User: The target is a bacterial KaiB domain protein, and the binder is an antibody Fv.

Target: MSNYLLRLYITGNSLNSQRAIANLLKLCREELNNKYQVEIIDVLEEPARAEREKILVTPTLIKQLPPPLQRIIGDLSNRENVICGLDLIDQ

Starting binder: VH: QVQLVQSGAEVKKPGASVKVSCKASGYTFANGIINWVRQAPGQGLEWMGNIGGRDGETNYNEKFKNRVTMTRDTSTSTVYMELSSLRSEDTAVYYCAREHLLSLGYWGQGTLVTVSS VL: DIVMTQSPDSLAVSLGERATINCKSSQSILDDDDLELFLTWYQQKPGQPPKLLIYWASIRASGVPDRFSGSGSGTDFTLTISSLQAEDVAVYYCQNNNGGTGTFGGGTKVEIK

Predicted structure:
């Protein structure tokens, strides 16, 4: 079974950032069980990394694994858009 | 790299005050929140309060509210914690820690304050 | 005020075996719709400041080995070390970070059996 590798890019500890993190973790817990890894990248702390990944707006969620690489912009509040947009296993 | 460097150890008598400094570097000071946490010998961690770098807004643990004052100096990127009316049970290591993503990711080295009667 | 209760107070585990530390809050951390009550785990080795280990209940901090994992929700949280190493001898603290206040658990000392 492949684990999901999910990277969430945020800007600082804004309310929008907190909402995105919470929504991501809830989705992962409820839809992916323990088959996931989450990494949170604050663009204020790692700007070169955000530039390399071409992060133009935050929050941005990237599904790095399994292929293909896909991304969703926003606070991830619409669960169905996230599931469909990233081709998650329960879709 | 985020770093927090604290002032040196202090020895105080009961009834005195102590002011501990915490110099921050490696991040935009105005965007950071500094927490103060103390640890008495052989004991656990105790949260004392925090202070915002930009506005100096403070939140204090009710236990310390009447004895603690936290301030900051944006020109030197330094936070201060002053504890007054010291008692022997205030003997502890005092840590500053930077809050990021609702957790304390970066800690100072600690400052031992000894209150001896 | 939220009370954080850790168990056990101390734990002896053989090298390579699983260590499990529990933290219980007096109020649900995830019941807050404004996202103010989240659980953090810290590791503290003798003579050192605490080190962030797990935040938001389950996210490993940068540089933390995969053998460390956090789980749980509501009032019951668990830190697991899947295969204890010598360098994992430490005291572990949970913290509820409720938007401007923070309450630590009493700590759990992990030793090698």
């Amino acid at each position: 079974m492949s684990n999901y590798l999910l990277r969430l890019y945020i800007t600082g500890n804004s309310l929008n950032s907190q909402r995105a993190i919470a929504n991501l973790l809830k989705l992962c817990r409820e839809e992916l069980n323990n088959k996931y890894q989450v990494e949170i990248i604050d663009v204020l702390e790692e700007p070169a990394r955000a530039e390399r990944e071409k992060i133009l707006v935050t929050p941005t969620l990237i599904k790095q694994l399994p292929p293909p690489l896909q991304r969703i912009i926003g606070d991830l509040s619409n669960r169905e858009n996230v599931i469909c947009g990233l081709d998650l296993i329960d879709q | 790299q985020v770093q927090l460097v604290q002032s040196g150890a202090e020895v105080k008598k009961p009834g005195a005050s102590v002011k501990v400094s915490c110099k921050a570097s490696g991040y935009t000071f105005a965007n950071g929140i500094i927490n103060w946490v103390r640890q008495a010998p052989g004991q656990g961690l105790e949260w004392m309060g925090n202070i915002g770098g930009r506005d100096g807004e403070t939140n204090y643990n009710e236990k310390f509210k009447n004895r603690v004052t936290m301030t900051r100096d944006t020109s030197t990127s330094t936070v201060y914690m002053e504890l007054s009316s010291l008692r022997s049970e205030d003997t502890a290591v005092y840590y500053c820690a930077r809050e990021h993503l609702l957790s304390l990711g970066y800690w100072g080295q600690g400052t031992l304050v000894t209150v001896s009667s | 005020d939220i009370v954080m209760t850790q168990s056990p107070d101390s734990l002896a585990v053989s090298l390579g075996e699983r260590a499990t530390i529990n933290c219980k809050s007096s109020q649900s951390i995830l019941d807050d719709d404004d996202l103010e009550l989240f659980l953090t785990w810290y590791q503290q080795k003798p003579g050192q400041p605490p080190k962030l280990l797990i935040y938001w209940a389950s996210i490993r901090a940068s540089g933390v080995p995969d053998r460390f994992s956090g789980s749980g929700s509501g009032t019951d949280f668990t830190l697991t070390i899947s295969s204890l190493q010598a360098e994992d001898v430490a005291v572990y603290y949970c913290q509820n970070n409720n938007g401007g206040t923070g309450t630590f658990g009493g700590g759990t000392k992990v030793e090698i059996k």

Where is the site?

Expert: It spans a helix and neighbouring strands and loops. All structures and binding outcomes here are computed, with no experimental measurement behind them. H: and L: mark the binder's heavy and light chains, numbered sequentially along each; target residues have no prefix.

At the start, L:W56 lies against Q18, I21 and L25 on the helix, L:L35 meets A22, and L:I59 bridges L25 and the strand residue I40. In CDR-H3, H:L101 contacts I10, H:H100 hydrogen-bonds to D42, and H:R98 forms a salt bridge with E45. Each round is compared with the reference, the best design so far.

User: Does H:L101→Y + H:L102→M + L:W56→V + L:I59→Y compromise recognition of the target?

Expert: Yes, predicted recognition is severely compromised. No reliable pose emerges. Valine removes the broad ring lying on the helix, while the tyrosines add bulk beside I10, L25 and I40. Either a gap or crowding could hurt, but no substitution is isolated.

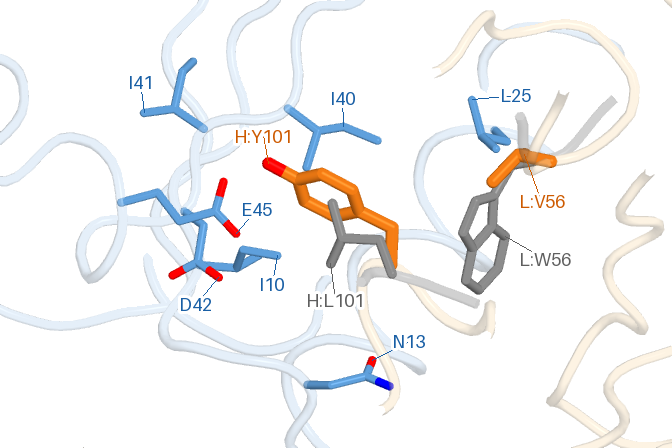
H:L101→Y and L:W56→V are shown near I10, L25 and I40, with old side chains gray, new ones orange and target residues blue. Dashes in these pictures mark polar contacts in a single prediction; some don't hold up in repeat predictions, and the text doesn't count them.

User: Consider H:L101→G + H:L102→Y + L:Y55→L + L:I59→M. Does it raise, lower, or preserve binding?

Expert: It sharply lowers predicted binding, and the binder cannot be placed with confidence. Glycine deletes the side chain touching I10, and both light-chain substitutions reshape the surface facing I40. Lost hydrophobic fit is a plausible cause.

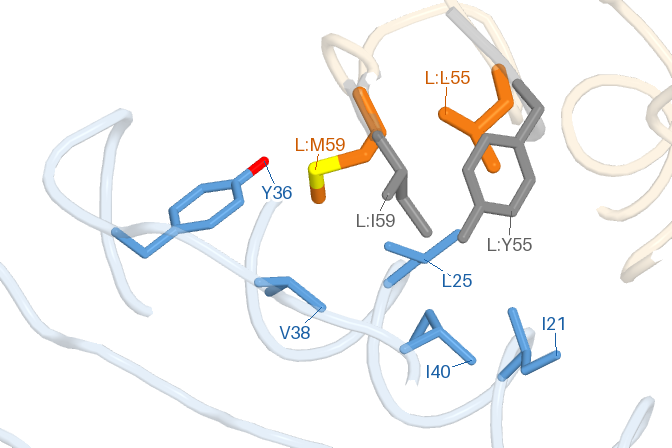
L:I59→M and L:Y55→L are shown near I21, L25, V38 and I40.

User: Tag the L:N97→A variant as better, worse or a tie.

Expert: Worse, by prediction. This CDR-L3 asparagine has no stable target contact, yet the pose becomes uncertain with alanine. The contacts do not explain the drop.

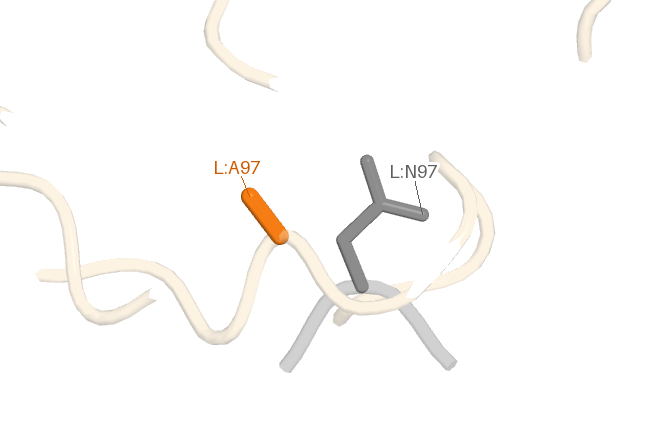
L:N97→A is shown with no target residue close enough to draw.

User: In your opinion, does H:L102→H push affinity up or down?

Expert: Up, in the predictions, so this becomes the reference. Leucine only grazes N13 and Q18, whereas histidine hydrogen-bonds to N13. A polar ring probably suits these amide side chains better than a hydrocarbon does.

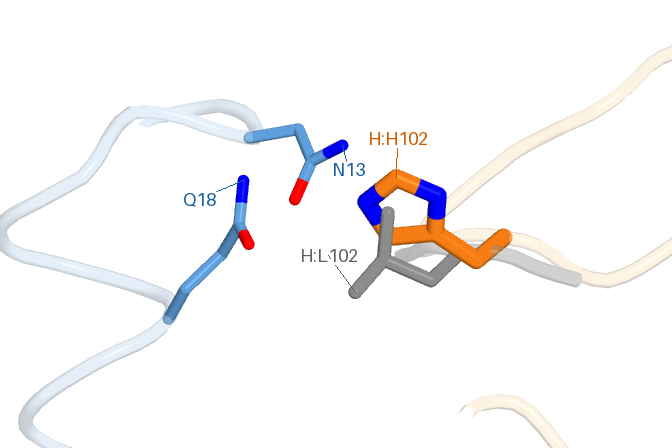
H:L102→H is shown beside N13 and Q18.

User: Does L:I59→R cost us anything in binding?

Expert: Yes, a great deal of predicted binding is lost. Isoleucine nestles against L25 and I40; with arginine, no dependable pose remains. This hydrophobic patch likely cannot compensate for stripping water from a long, charged side chain.

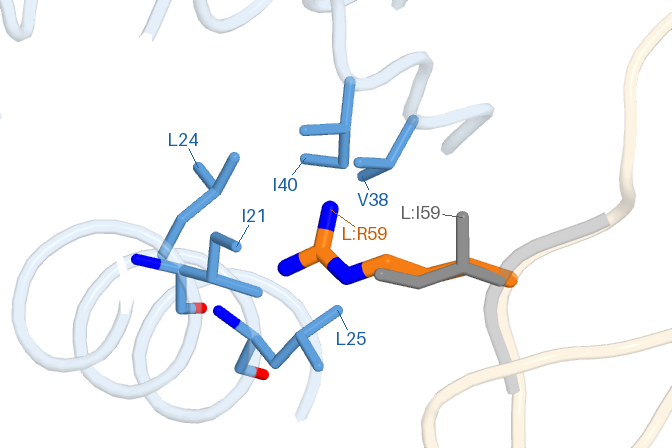
L:I59→R is laid onto the reference pose near L25, V38 and I40.

User: Does H:R98→D + H:L101→V + L:L35→Y + L:R60→A compromise recognition?

Expert: Yes, computed recognition suffers badly, leaving the new contacts unknown. Aspartate puts a negative charge where arginine pairs with E45, and valine shortens the side chain reaching I10 and N13. Both are suspects, though the changes at the lightly touching L:L35 and L:R60 may contribute.

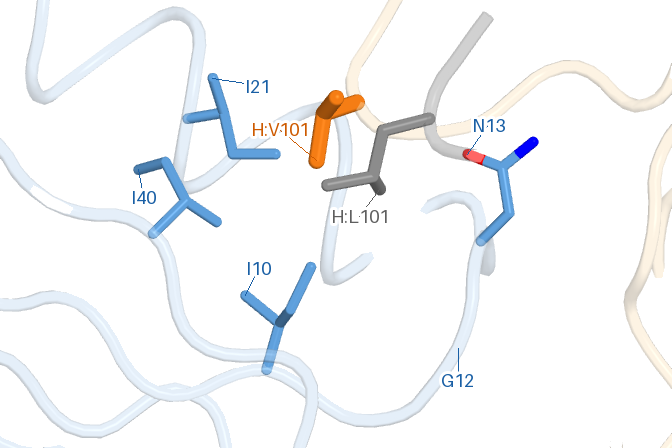
H:L101→V is shown near I10, N13 and I21.

User: Consider H:L101→F + L:F38→Y + L:Y55→F + L:S58→T. Is binding raised, lowered, or preserved?

Expert: Predicted binding is greatly lowered, with no trustworthy pose. The light-chain substitutions are conservative and affect glancing contacts with Q18, I40 and L25. Phenylalanine may be too bulky for leucine's place against I10 and N13, but this round cannot establish that.

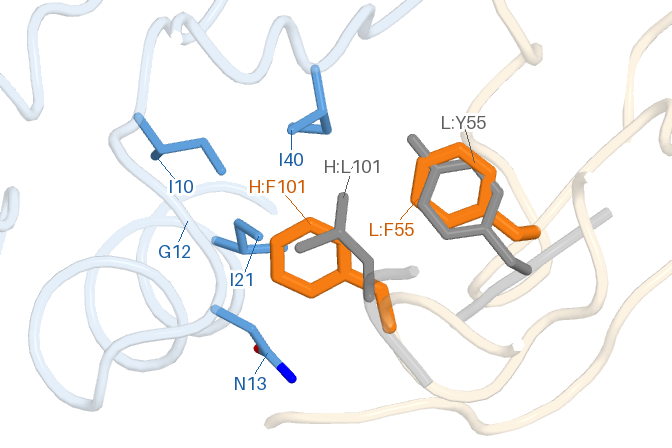
H:L101→F and L:Y55→F are shown near I10, N13 and I40.

User: Better, worse or tie: how would you tag H:L101→I + L:L35→F + L:E36→P + L:I59→S?

Expert: Far worse, as modelled, and its placement is unresolved. Serine gives up the hydrophobic bulk facing L25 and I40, isoleucine moves the side-chain branch beside I10, and proline restricts the CDR-L1 backbone. Any of these could disturb the fit.

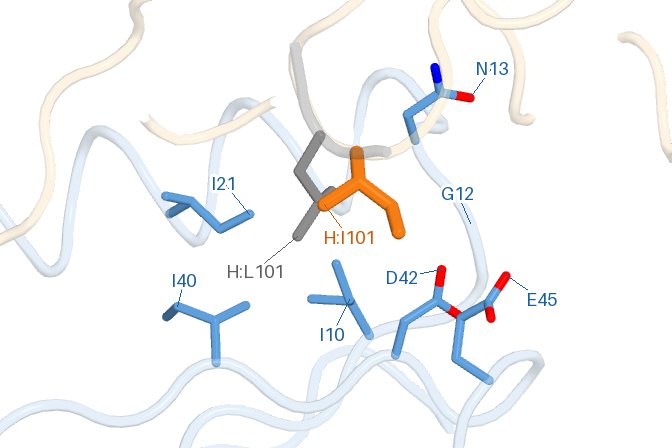
H:L101→I is shown near I10, N13, I21 and I40.

User: Would you say H:R98→N + L:D33→G + L:W56→S + L:S58→G pushes affinity up or down?

Expert: Expected affinity goes far down, and no convincing complex forms in the model. Asparagine cannot keep the salt bridge to E45, and serine is too small to cover Q18, I21, A22 and L25 as tryptophan does. The glycines may also loosen their loops.

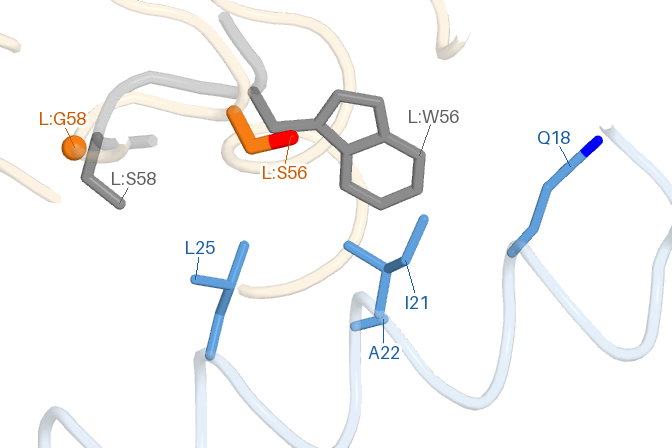
L:W56→S and L:S58→G are shown beside Q18, I21, A22 and L25.

User: Does L:D34→L cost us any binding?

Expert: No, it gains predicted binding and is carried forward. Aspartate makes no lasting contact, whereas leucine rests on Q18, R19 and A22, and its backbone hydrogen-bonds to K26. It probably helps by covering alanine and the carbon stems of the polar residues.

The surroundings adjust too: H:L101 reaches I21, L:E36 meets A22, and the H:H102 hydrogen bond moves from N13 to Q18.

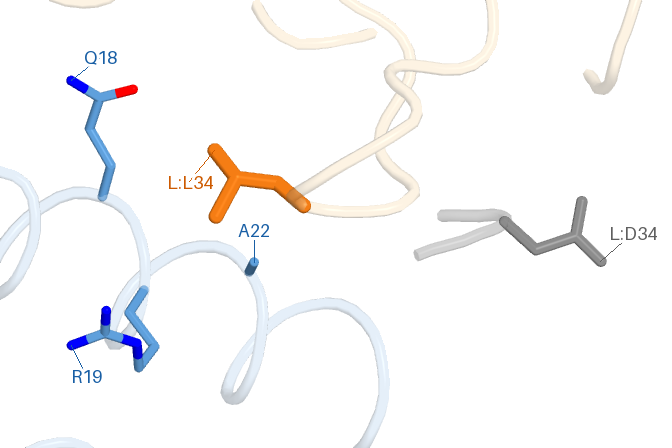
L:D34→L is shown beside Q18, R19 and A22, with the old binder laid onto the new pose.

User: Does H:L101→A compromise recognition?

Expert: Yes, predicted recognition falls steeply. Leucine fits against I10, N13 and I21. Alanine loses that packing, and its backbone hydrogen bond to N13 does not compensate, even with H:H100 now touching G12. This lone substitution suggests that filling the space between the target's strand and helix matters greatly.

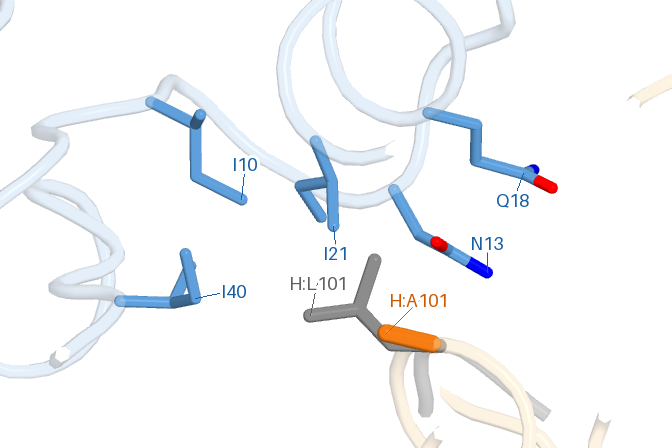
H:L101→A is shown near I10, N13 and I21.

User: Consider H:N31→D + L:L35→E + L:S58→I + L:I59→L. Does it raise, lower, or preserve binding?

Expert: It raises computed binding, and all four substitutions enter the reference. L:L59 keeps the contacts with L25 and I40 and adds V38, while L:I58 brushes L25 and Y36, where serine has no steady contact. L:E35 only skims R29, and H:D31, like the asparagine it replaces, makes no consistent contact. Fuller hydrophobic coverage may explain the gain, but the credit belongs to the group.

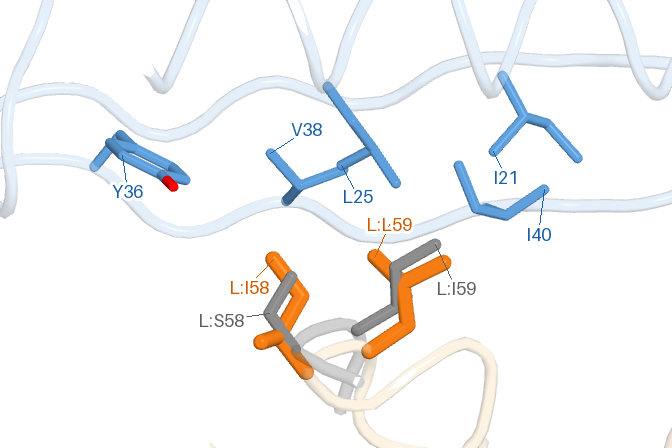
L:I59→L and L:S58→I are shown near L25, Y36, V38 and I40.

User: Tag H:L101→I + H:H102→Q + L:L34→G + L:W56→I as better, worse or a tie.

Expert: Much worse in the predictions, with no settled pose. Glycine removes the leucine covering Q18, R19 and A22, and L:W56 loses its ring on the same helix. The packing at I10 and the hydrogen bond to Q18 are also at risk, so the damage may be cumulative.

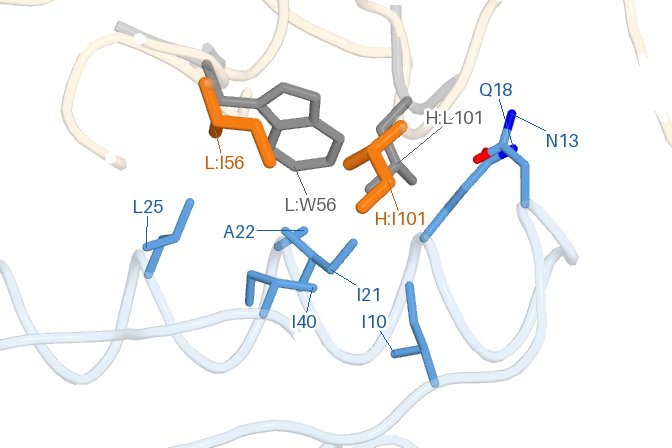
H:L101→I and L:W56→I are shown near I10, Q18, I21 and A22.

User: What is your view of H:H102→R: affinity up or down?

Expert: Neither direction, it seems from the predictions, so histidine stays. Both residues hydrogen-bond to Q18, suggesting that this position values a polar partner more than an exact shape.

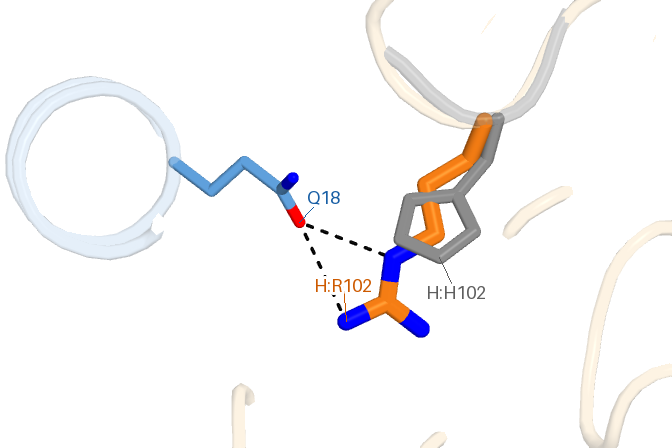
H:H102→R is shown beside Q18.

User: Does L:N97→A cost anything on the present reference?

Expert: No cost; predicted binding holds, and the reference is unchanged. Neither residue steadily touches the target. The same substitution is unfavourable in the starting design, so its effect appears to depend on the rest of the binder.

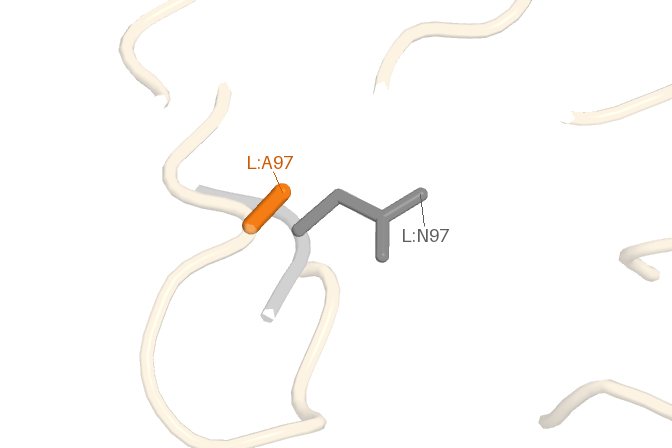
L:N97→A is shown without any nearby target residue.

User: Does L:L30→V compromise recognition?

Expert: No, modelled recognition is essentially unaffected, and leucine is kept. Neither side chain engages the target from this CDR-L1 position, which may be why shortening it matters little.

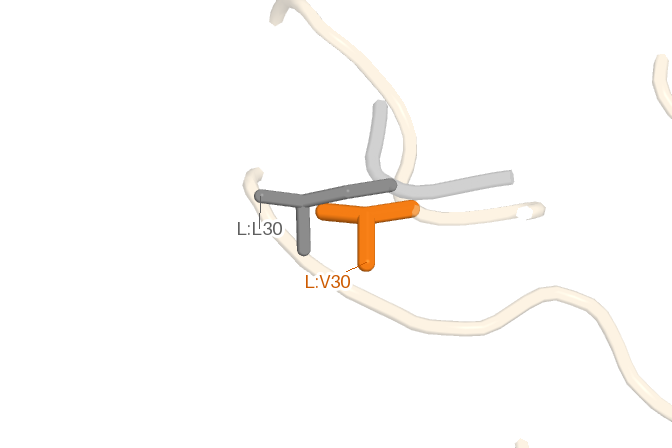
L:L30→V is shown with no target residue in drawing range.

User: Consider H:G32→A. Is binding raised, lowered, or preserved?

Expert: Preserved, according to the predictions, and glycine remains. This CDR-H1 position has no persistent target contact either way, and the loop apparently accommodates the extra methyl group.

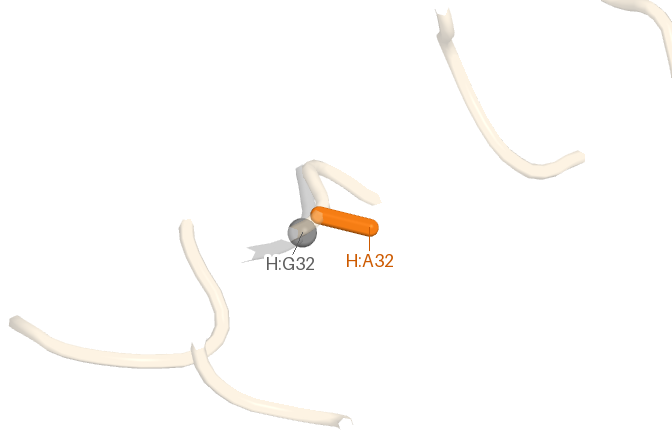
H:G32→A is shown with no target residue nearby.

User: Does L:L34→W + L:E36→D + L:L59→N + L:R60→T cost us binding?

Expert: Yes, the predicted loss is large, and the binder's position becomes uncertain. Asparagine brings a polar group to L25, V38 and I40, and tryptophan may crowd the helix. L:E36 lies along A22 and L25 and forms a salt bridge with R29, which the shorter aspartate might not reach. These effects cannot be separated.

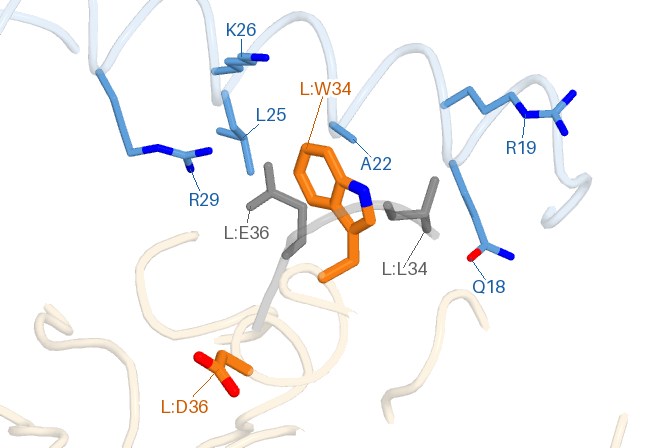
L:L34→W and L:E36→D are laid onto the reference pose near Q18, R19, A22, L25 and R29.

User: Which design is best overall?

Expert: The one carrying H:N31→D + H:L102→H + L:D34→L + L:L35→E + L:S58→I + L:I59→L. It is predicted to be far better than the start, with a confidently modelled interface.

Final binder: VH: QVQLVQSGAEVKKPGASVKVSCKASGYTFADGIINWVRQAPGQGLEWMGNIGGRDGETNYNEKFKNRVTMTRDTSTSTVYMELSSLRSEDTAVYYCAREHLHSLGYWGQGTLVTVSS VL: DIVMTQSPDSLAVSLGERATINCKSSQSILDDDLEELFLTWYQQKPGQPPKLLIYWAILRASGVPDRFSGSGSGTDFTLTISSLQAEDVAVYYCQNNNGGTGTFGGGTKVEIK

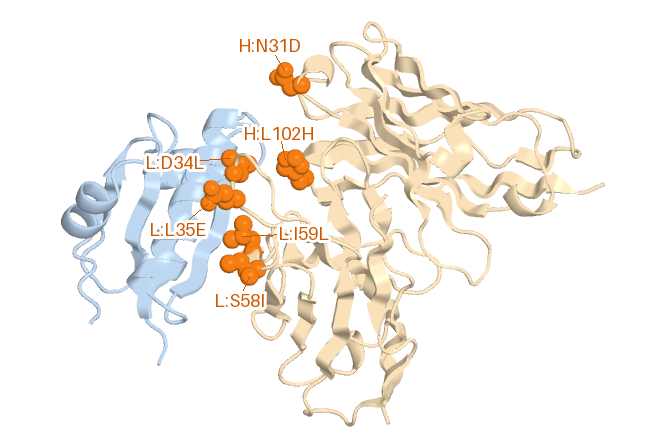
The final complex is shown with the target pale blue, the binder pale orange and side chains that differ from the start as orange spheres.

User: What does this target want from a binder?

Expert: The predictions favour closely fitted hydrophobic side chains bordered by polar partners. Single substitutions support leucine at H:101 against I10 and I21, leucine at L:34 against the helix, and a hydrogen-bonding histidine or arginine at H:102 near Q18. L:59 suits an aliphatic residue facing L25, V38 and I40, with leucine in the best design.

The modelled interface also uses aromatic rings, L:W56 on the helix and L:Y55 on I40. Around them, H:R98 and H:Y106 meet E45, H:H100 meets D42, and L:E36 pairs with R29, although none of these is tested alone.

Above all, the predictions argue against shrinking H:L101 to alanine or putting arginine at L:59. They also disfavour the combinations that replace H:L101, remove the L:W56 ring or the H:R98 charge, or make L:59 polar.